# Side-chain replacements in a minibinder against CheW

The target is chemotaxis protein CheW from Clostridiaceae.

Target sequence: MQIVVFQLGEEKYAIETSKVQGIEKMANITKVPRAHQSIKGLINLRGSIISVIDPYEILGISAKERLSENIIIIDIESEILGIIVDKVAEVVEIENHHIKNVSISKGSEDLYIKGTINMGDHLVTLINIEALLNIEV

Starting binder sequence: SKSRKEIGRAFGMLRLIRRLAKAMAKILAKEDLTAEELKDRVYKQFEDETPRIVALFFGNEQEWDDHLLWLAKYVKAVQ

This is the structural model for those sequences.
Amino acid sequence: MQIVVFQLGEEKYAIETSKVQGIEKMANITKVPRAHQSIKGLINLRGSIISVIDPYEILGISAKERLSENIIIIDIESEILGIIVDKVAEVVEIENHHIKNVSISKGSEDLYIKGTINMGDHLVTLINIEALLNIEV
Amino acid sequence: SKSRKEIGRAFGMLRLIRRLAKAMAKILAKEDLTAEELKDRVYKQFEDETPRIVALFFGNEQEWDDHLLWLAKYVKAVQ
């Protein structure tokens, strides 16, 4: 399986490339007045208007420094959104047996994690991006 | 959990904005409207959903109307 590895704070995360439409440099984000804080705003990507979210807010992550160098464009079940990340590190092929599946754990943040990948010199957390879309309103 | 409800509200708002922007772009592809006219057309298109939209995402119908006008201006500027 192919994954996009990116940074949030000092930690590395990944999303399956089958869920990724593209990787963009940080763009001018237009704030939506009175929108929920998790919504950073809108971008114009080649004529398409895409909403952009802050994964720190969604995943409950904190960090000393936020680089915000890239936007990952996610396409899941006809939903298109952008996720601001500190930096995209690499796109790499991995074998499924290298993914250590996450046991069912307590805590809502663990519901958004598929597993972990040992890259040899660092650990990568594989995100369950579909779980974020399984939301009750 | 509070975290799950907050995520749900955020994604609901993202879906709404995307639906609104797509509706506005579709209208502008066929007609040259002012931002006010575009806002009014989309308001009417979403009229049946307005009570739920206001309850979930806005404090009142004025805030909903203000949001639509702002978004109409944004969509026209990027088209």

The structures and outcomes here are all computed predictions, not laboratory measurements.

## L56F

Q: Would L56F change how strongly the starting design is predicted to bind?

A: No, hardly at all. Leu56, in the binder's second helix, rests against target Val137, and phenylalanine does the same. The larger ring finds no additional partner, and the starting design remains the baseline.

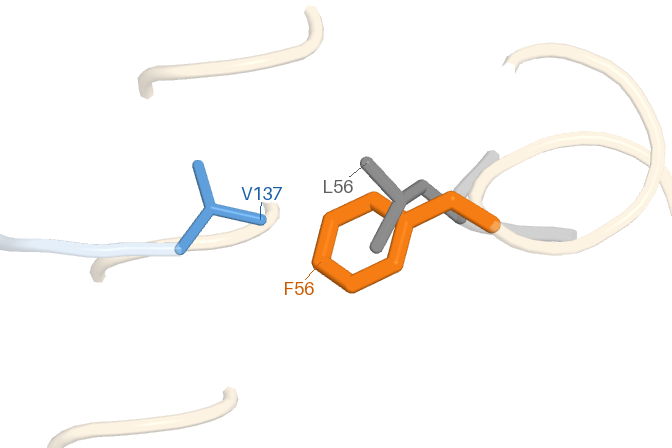
L56F beside target Val137, with the old side chain in gray, the new one in orange and the target in blue. Each close-up shows one of several predicted models, with close polar atoms joined by dashes; a bond that most other predictions lack is treated as absent in the text.

## E63M

Q: Is the E63M variant expected to keep, gain or lose binding?

A: It is expected to keep it. Glu63, in the binder's third helix, lies against target Arg34. Methionine preserves that contact without the negative charge, which suggests that the charge contributes little here. Binder Arg18 also meets target Ile80, but the replacement is not carried forward.

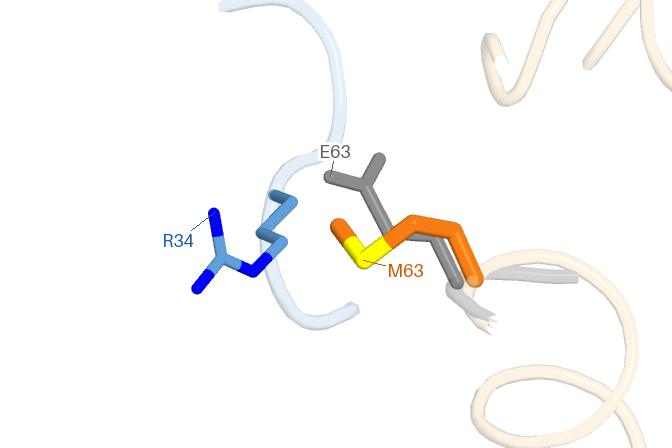
E63M next to target Arg34.

## S1N

Q: What is the predicted effect of S1N on binding?

A: Neutral. Ser1, in the loop that begins the binder, only grazes target Ser108, and asparagine is just as loosely placed near target Gly60 and Glu109. Binder Lys2 gains a salt bridge to target Glu57 without evident benefit. The baseline keeps Ser1.

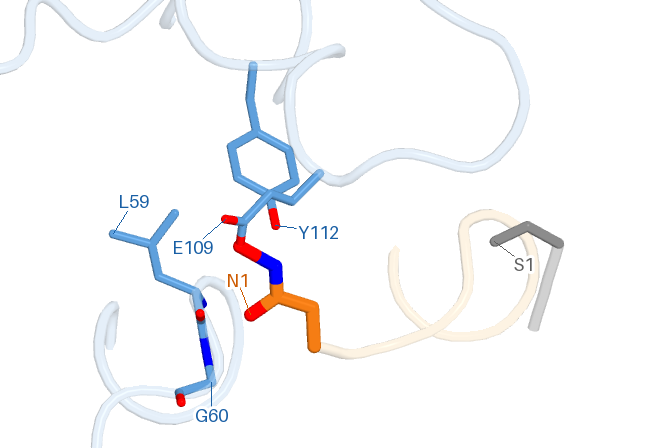
S1N, with the old binder laid onto the new pose, near target Leu59, Gly60, Glu109 and Tyr112.

## R15I

Q: Would the modelled binder bind better or worse after R15I?

A: Worse, by the prediction. Arg15, in the binder's first helix, lies against target Glu79. A branched, nonpolar side chain may be a poor neighbour for that acidic residue. However, the variant cannot be placed reliably on the target, so there are no new contacts to confirm this reading. Arg15 stays.

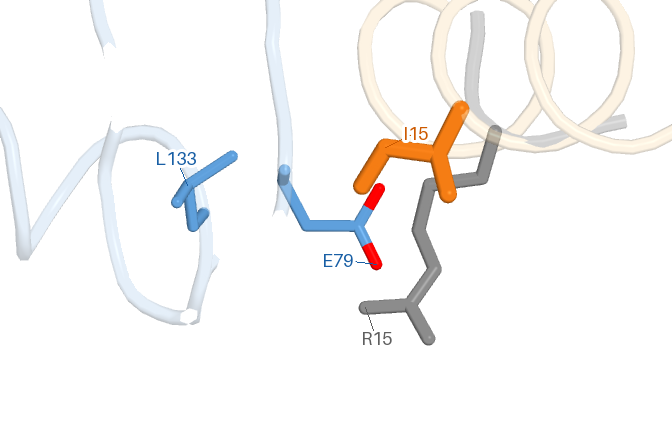
R15I with target Glu79 and Leu133.

## W70V

Q: Would W70V leave the binder holding the target any differently from the baseline?

A: Yes, it is predicted to bind more weakly. Trp70, in the binder's third helix, spreads across target Thr30, Lys31, Val32 and Pro33 in a loop and Leu42 in a strand. Valine reaches only Pro33, and binder Ile17 also loses touch with target Val32.

The broad indole ring probably covers a surface that valine is too small to span. New contacts from binder Lys2 to target Glu57 and Ser108, and from binder Arg18 to target Ile80, do not make up for the loss. Trp70 is retained.

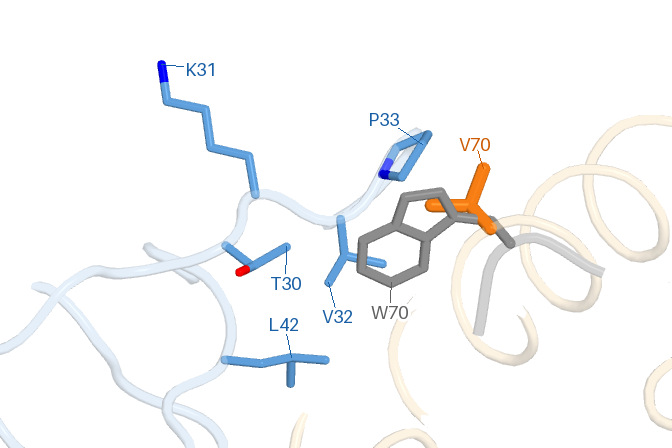
W70V against target Thr30, Lys31, Val32, Pro33 and Leu42.

## S1T

Q: Should we expect S1T to keep, gain or lose binding?

A: Binding is expected to hold. The binder's first residue gives up its faint contact with target Ser108, and threonine finds no lasting partner. With so little at stake at this end of the chain, the baseline is unchanged.

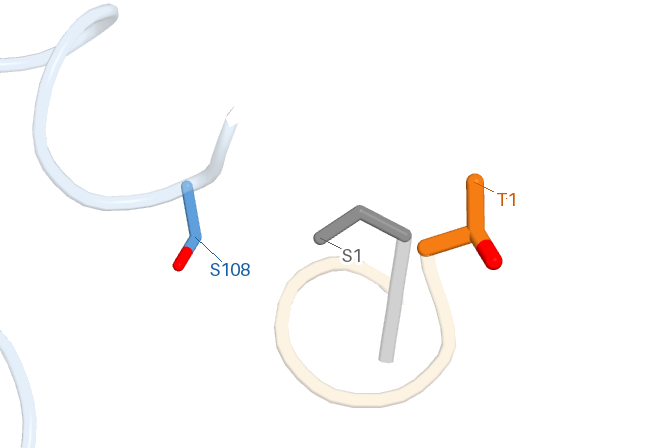
S1T near target Ser108.

## A10I

Q: What effect does A10I have on predicted binding?

A: Positive, and by a wide margin. Ala10, in the binder's first helix, scarcely reaches target His36, Ser38 and Ile39. Isoleucine settles against these loop residues and extends to Ile58 in a target helix. Its larger nonpolar side chain probably fills space that alanine leaves open, burying hydrophobic surface on both partners.

Elsewhere, binder Lys2 gains contact with target His36 and a salt bridge to Glu57, while binder Ile7 parts from target Tyr112. The A10I variant becomes the baseline.

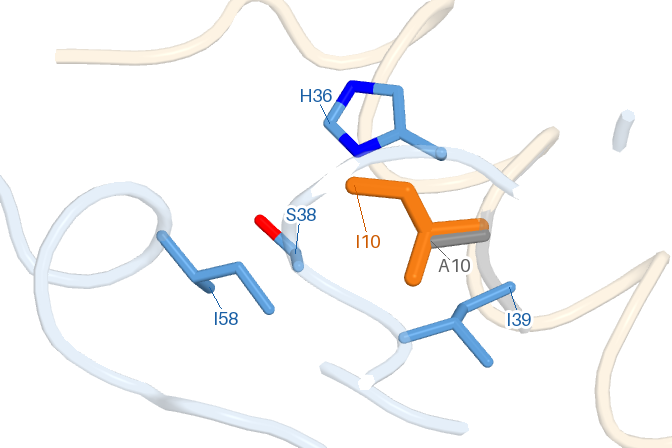
A10I among target His36, Ser38, Ile39 and Ile58.

## I17S

Q: Is binding predicted to be better or worse after I17S?

A: Far worse, according to the prediction. Ile17, in the binder's first helix, sits against target Leu42, whereas serine only brushes target Ser51. Binder Arg4 also loses its contact with target Leu111. A small polar group likely leaves a gap in the hydrophobic cluster around Leu42, which binder Trp70 also helps cover. Ile17 stays.

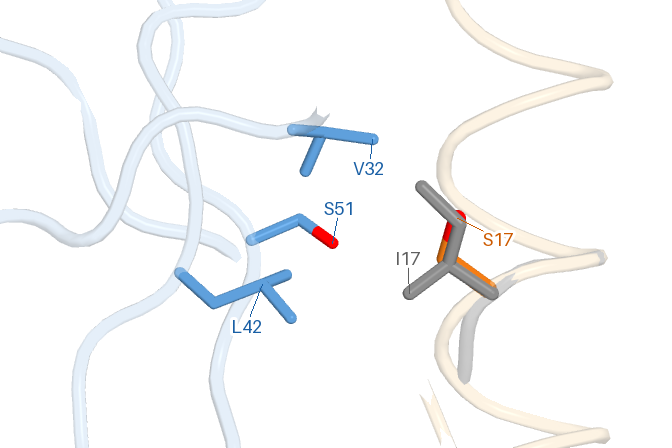
I17S with target Val32, Leu42 and Ser51.

## R4K

Q: Would R4K make any difference to computed binding?

A: No, essentially none. Arg4, early in the binder's first helix, leans on target Leu111. Lysine keeps that contact and adds target Ile135. Both side chains carry a positive charge on a long hydrocarbon stem, so they plausibly serve these nonpolar partners alike. The baseline keeps Arg4.

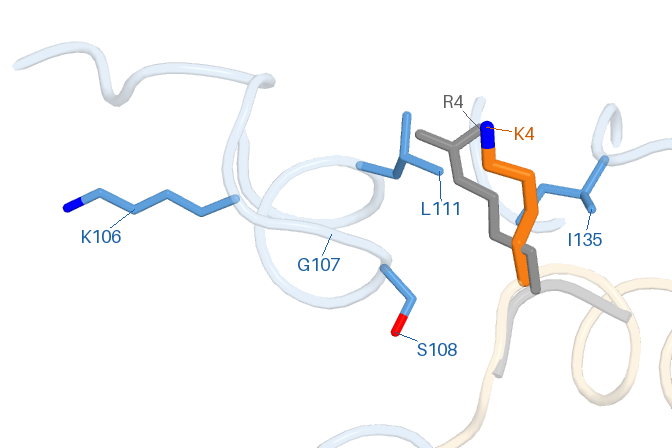
R4K near target Lys106, Gly107, Ser108, Leu111 and Ile135.

## A25Q

Q: Is the A25Q variant likely to keep, gain or lose binding?

A: It is predicted to gain binding. Ala25, in the binder's first helix, has no consistent contact with the target. Glutamine reaches far enough to form a hydrogen bond with the backbone of target Gly47 and to lie against Ile49. Binder Ile7 also regains target Tyr112.

Glutamine seems to suit this edge of the interface because its amide can pair with a loop backbone while its stem covers a hydrophobic neighbour. A25Q joins A10I in the baseline.

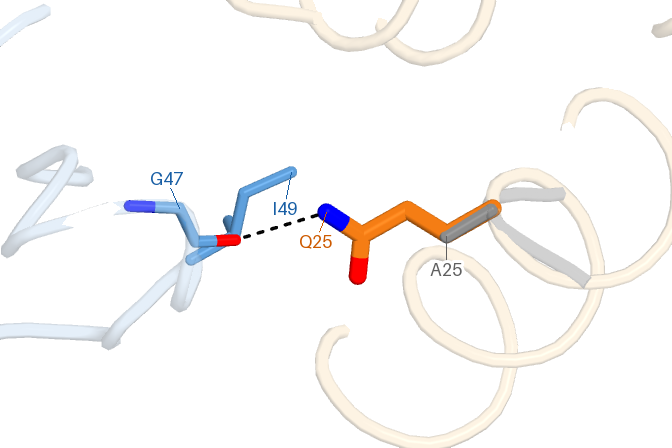
A25Q beside target Gly47 and Ile49.

## G8R

Q: How does G8R affect modelled binding?

A: Neutrally. Gly8, in the binder's first helix, makes only glancing contact with target Ile135, Glu136 and Val137. Arginine lies along Ile135 and Val137, and binder Arg15 gains a salt bridge to target Glu79. Binder Leu56, however, loses Val137, so the gains and the loss may offset each other. G8R is not adopted.

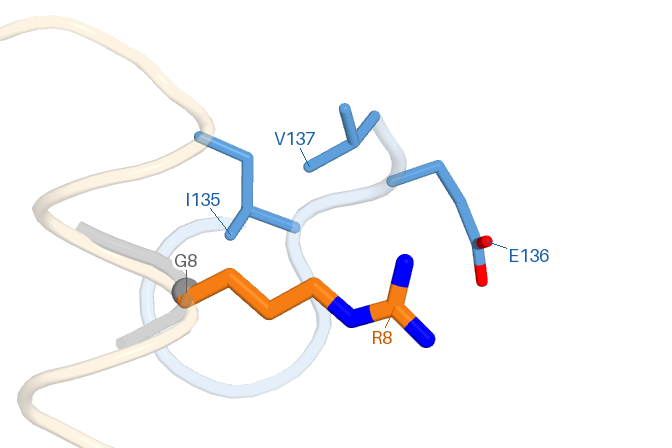
G8R alongside target Ile135, Glu136 and Val137.

## I10H

Q: Would the binder be expected to bind better or worse after I10H?

A: Much worse, in the prediction. In this baseline, binder Ile10 fits against target His36, Ser38 and Ile39. Histidine touches only His36, with which it forms a hydrogen bond. Binder Ile7, Phe11 and Leu56 also lose target Ile58, Leu81 and Val137, respectively, although binder Val78 gains a backbone hydrogen bond to target Asn44.

The new hydrogen bonds apparently cannot repay the lost hydrophobic packing. Since alanine also does far worse than isoleucine, the site seems to need nonpolar bulk of a suitable shape. Ile10 stays.

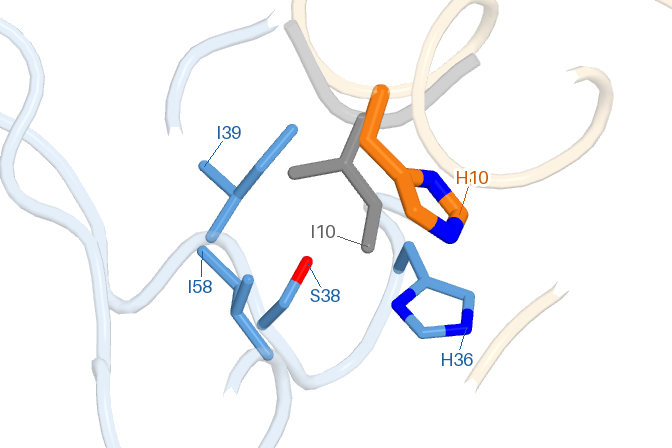
I10H among target His36, Ser38, Ile39 and Ile58.

## R15N

Q: Would the R15N variant bind any differently from the baseline?

A: No, predicted binding is about the same. Binder Arg15 contacts target Glu79 and forms a hydrogen bond with the backbone of target Leu133. Asparagine only skims Glu79, but binder Arg18 gains a hydrogen bond to the backbone of target Ser78, which may compensate.

Arginine therefore looks dispensable. The setback with isoleucine, on an earlier baseline, may reflect its branching or lack of polarity more than the missing charge. The baseline still carries Arg15.

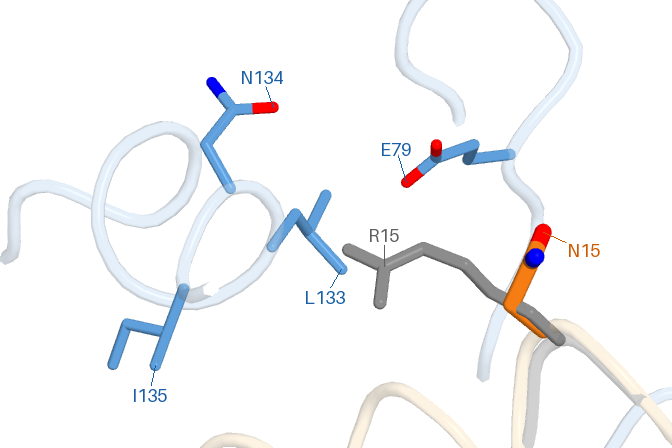
R15N with target Glu79, Leu133, Asn134 and Ile135.

## R4L

Q: Does the prediction have R4L keeping, gaining or losing binding?

A: Keeping it. Here binder Arg4 is only in light contact with target Leu111, Tyr112 and Ile135, while leucine nestles against target Ser108, Leu111 and Ile135. The contacts do not explain why this closer fit brings no benefit. R4L is not carried forward.

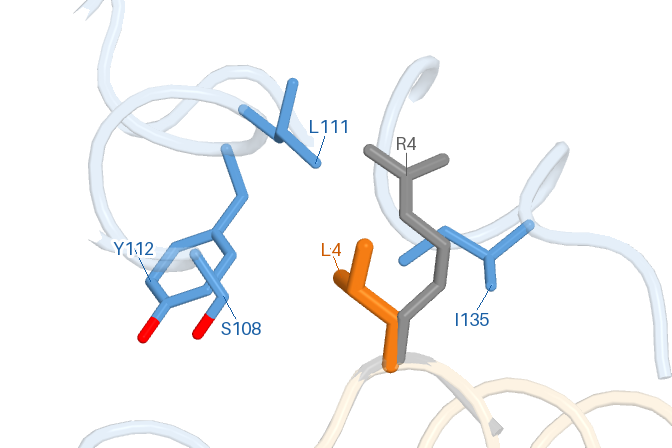
R4L near target Ser108, Leu111, Tyr112 and Ile135.

## L14V

Q: What is the computed effect of L14V on binding?

A: Positive. Leu14, midway along the binder's first helix, touches target Ile39, Ser51, Ile53 and Leu81. Valine keeps all of these except Ile53, and binder Ile7 loses target Tyr112.

Those losses do not account for an improvement. One possibility is that a shorter hydrophobic side chain lets the helix sit more comfortably on the target's strands. L14V enters the baseline alongside A10I and A25Q.

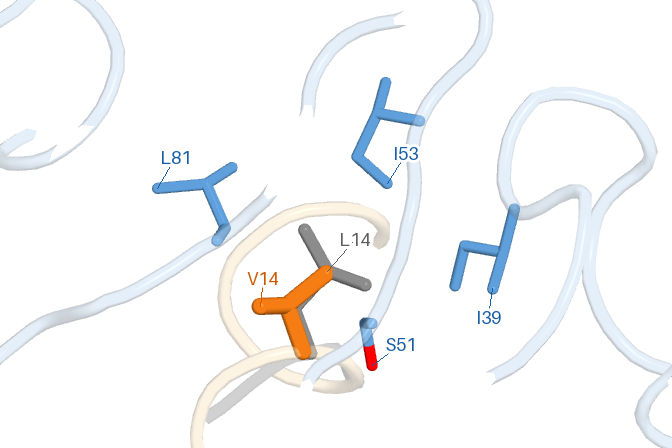
L14V facing target Ile39, Ser51, Ile53 and Leu81.

## R4V

Q: Would predicted binding be better or worse after R4V?

A: Neither; it should be similar. Binder Arg4 now rests on target Leu111 and Ile135, and valine meets the same partners. This suggests that neither length nor positive charge is needed at this position. The baseline is unchanged.

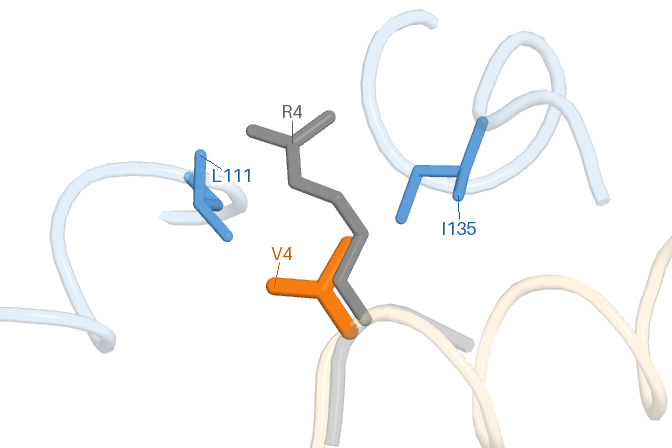
R4V beside target Leu111 and Ile135.

## R4L with Val14 in place

Q: Now that the binder carries Val14, would R4L alter its modelled binding?

A: No, not appreciably. Leucine takes over arginine's contacts with target Leu111 and Ile135, and binder Ile7 recovers target Tyr112. That contact comes and goes without tracking the outcomes, so it seems a poor guide to design. Arg4 stays.

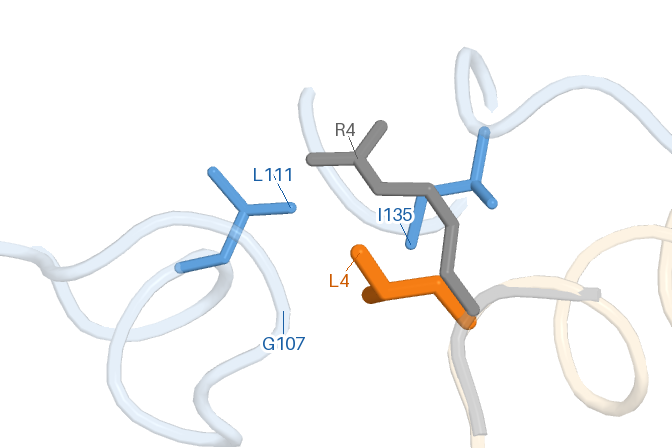
R4L with target Gly107, Leu111 and Ile135.

## K2L

Q: Is K2L expected to keep, gain or lose binding to the target?

A: It is expected to keep it. Lys2, in the binder's opening loop, touches target Gly60 and makes a backbone hydrogen bond to target Ser108. Leucine lies instead against target His36, Glu57 and Ile58.

Binder Ile17 regains target Val32, but binder Glu6 loses its hydrogen bond to target His36, and binder Ile7 parts from target Leu132. The exchange appears roughly even, and K2L is not adopted.

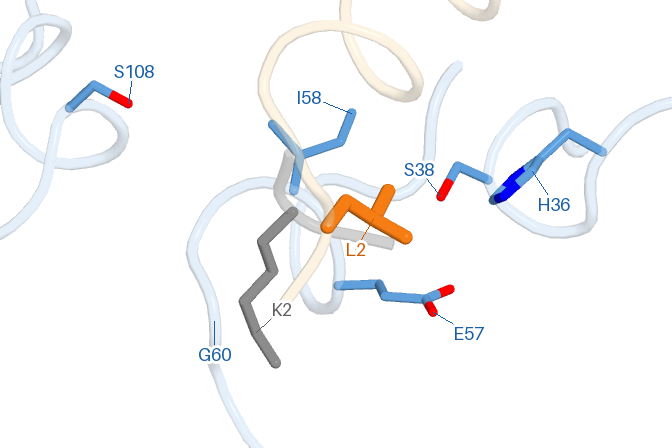
K2L near target His36, Ser38, Glu57, Ile58, Gly60 and Ser108.

## K2Q

Q: What is the predicted effect of K2Q on binding?

A: Neutral. Glutamine trades the contacts of binder Lys2 with target Gly60 and Ser108 for hydrogen bonds to target Ser38 and Glu57, and it rests against Glu57 and Ile58. The binder's opening loop seems able to adopt several arrangements of similar worth. Lys2 is retained.

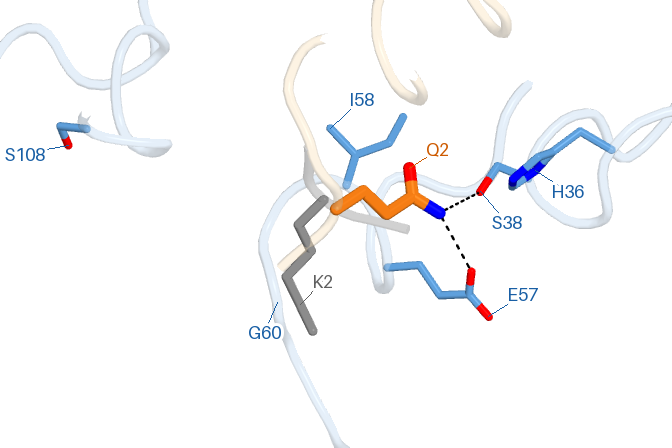
K2Q near target His36, Ser38, Glu57, Ile58, Gly60 and Ser108.

## A10I/L14V/A25Q

The best design overall is A10I/L14V/A25Q. It is predicted to bind far better than the starting design, and its interface is modelled with confidence.

Final binder sequence: SKSRKEIGRIFGMVRLIRRLAKAMQKILAKEDLTAEELKDRVYKQFEDETPRIVALFFGNEQEWDDHLLWLAKYVKAVQ

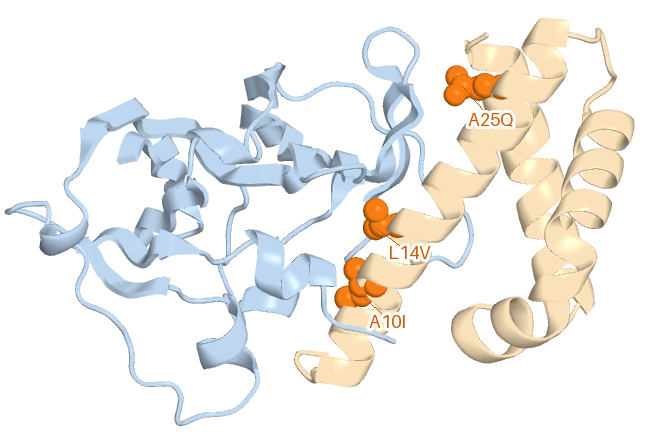
The whole final complex, with the target in pale blue, the binder in pale orange and the side chains of A10I/L14V/A25Q as orange spheres.

## What this target wants from a binder

The predictions favor a well-fitted hydrophobic face on the binder's first helix. Isoleucine suits position 10, against target His36, Ser38, Ile39 and Ile58, and position 17, against target Leu42. At position 14, valine is preferred to leucine, so more bulk is not always better. Binder Ile7 and Phe11 extend this face toward target Ile58 and Leu132, though no variant tests them.

The predictions also favor a broad aromatic side chain at binder position 70, where tryptophan covers the target loop from Thr30 to Pro33. At position 25 they favor glutamine, which reaches the backbone of target Gly47 and the neighbouring Ile49.

The replacements to avoid are those that shrink Trp70, make Ile17 small and polar, or put alanine or histidine at position 10. Binder position 15 accepts polar arginine or asparagine but fares worse with isoleucine. The replacements tried at positions 1, 2, 4, 8, 56 and 63 leave predicted binding about the same, even when they add contacts.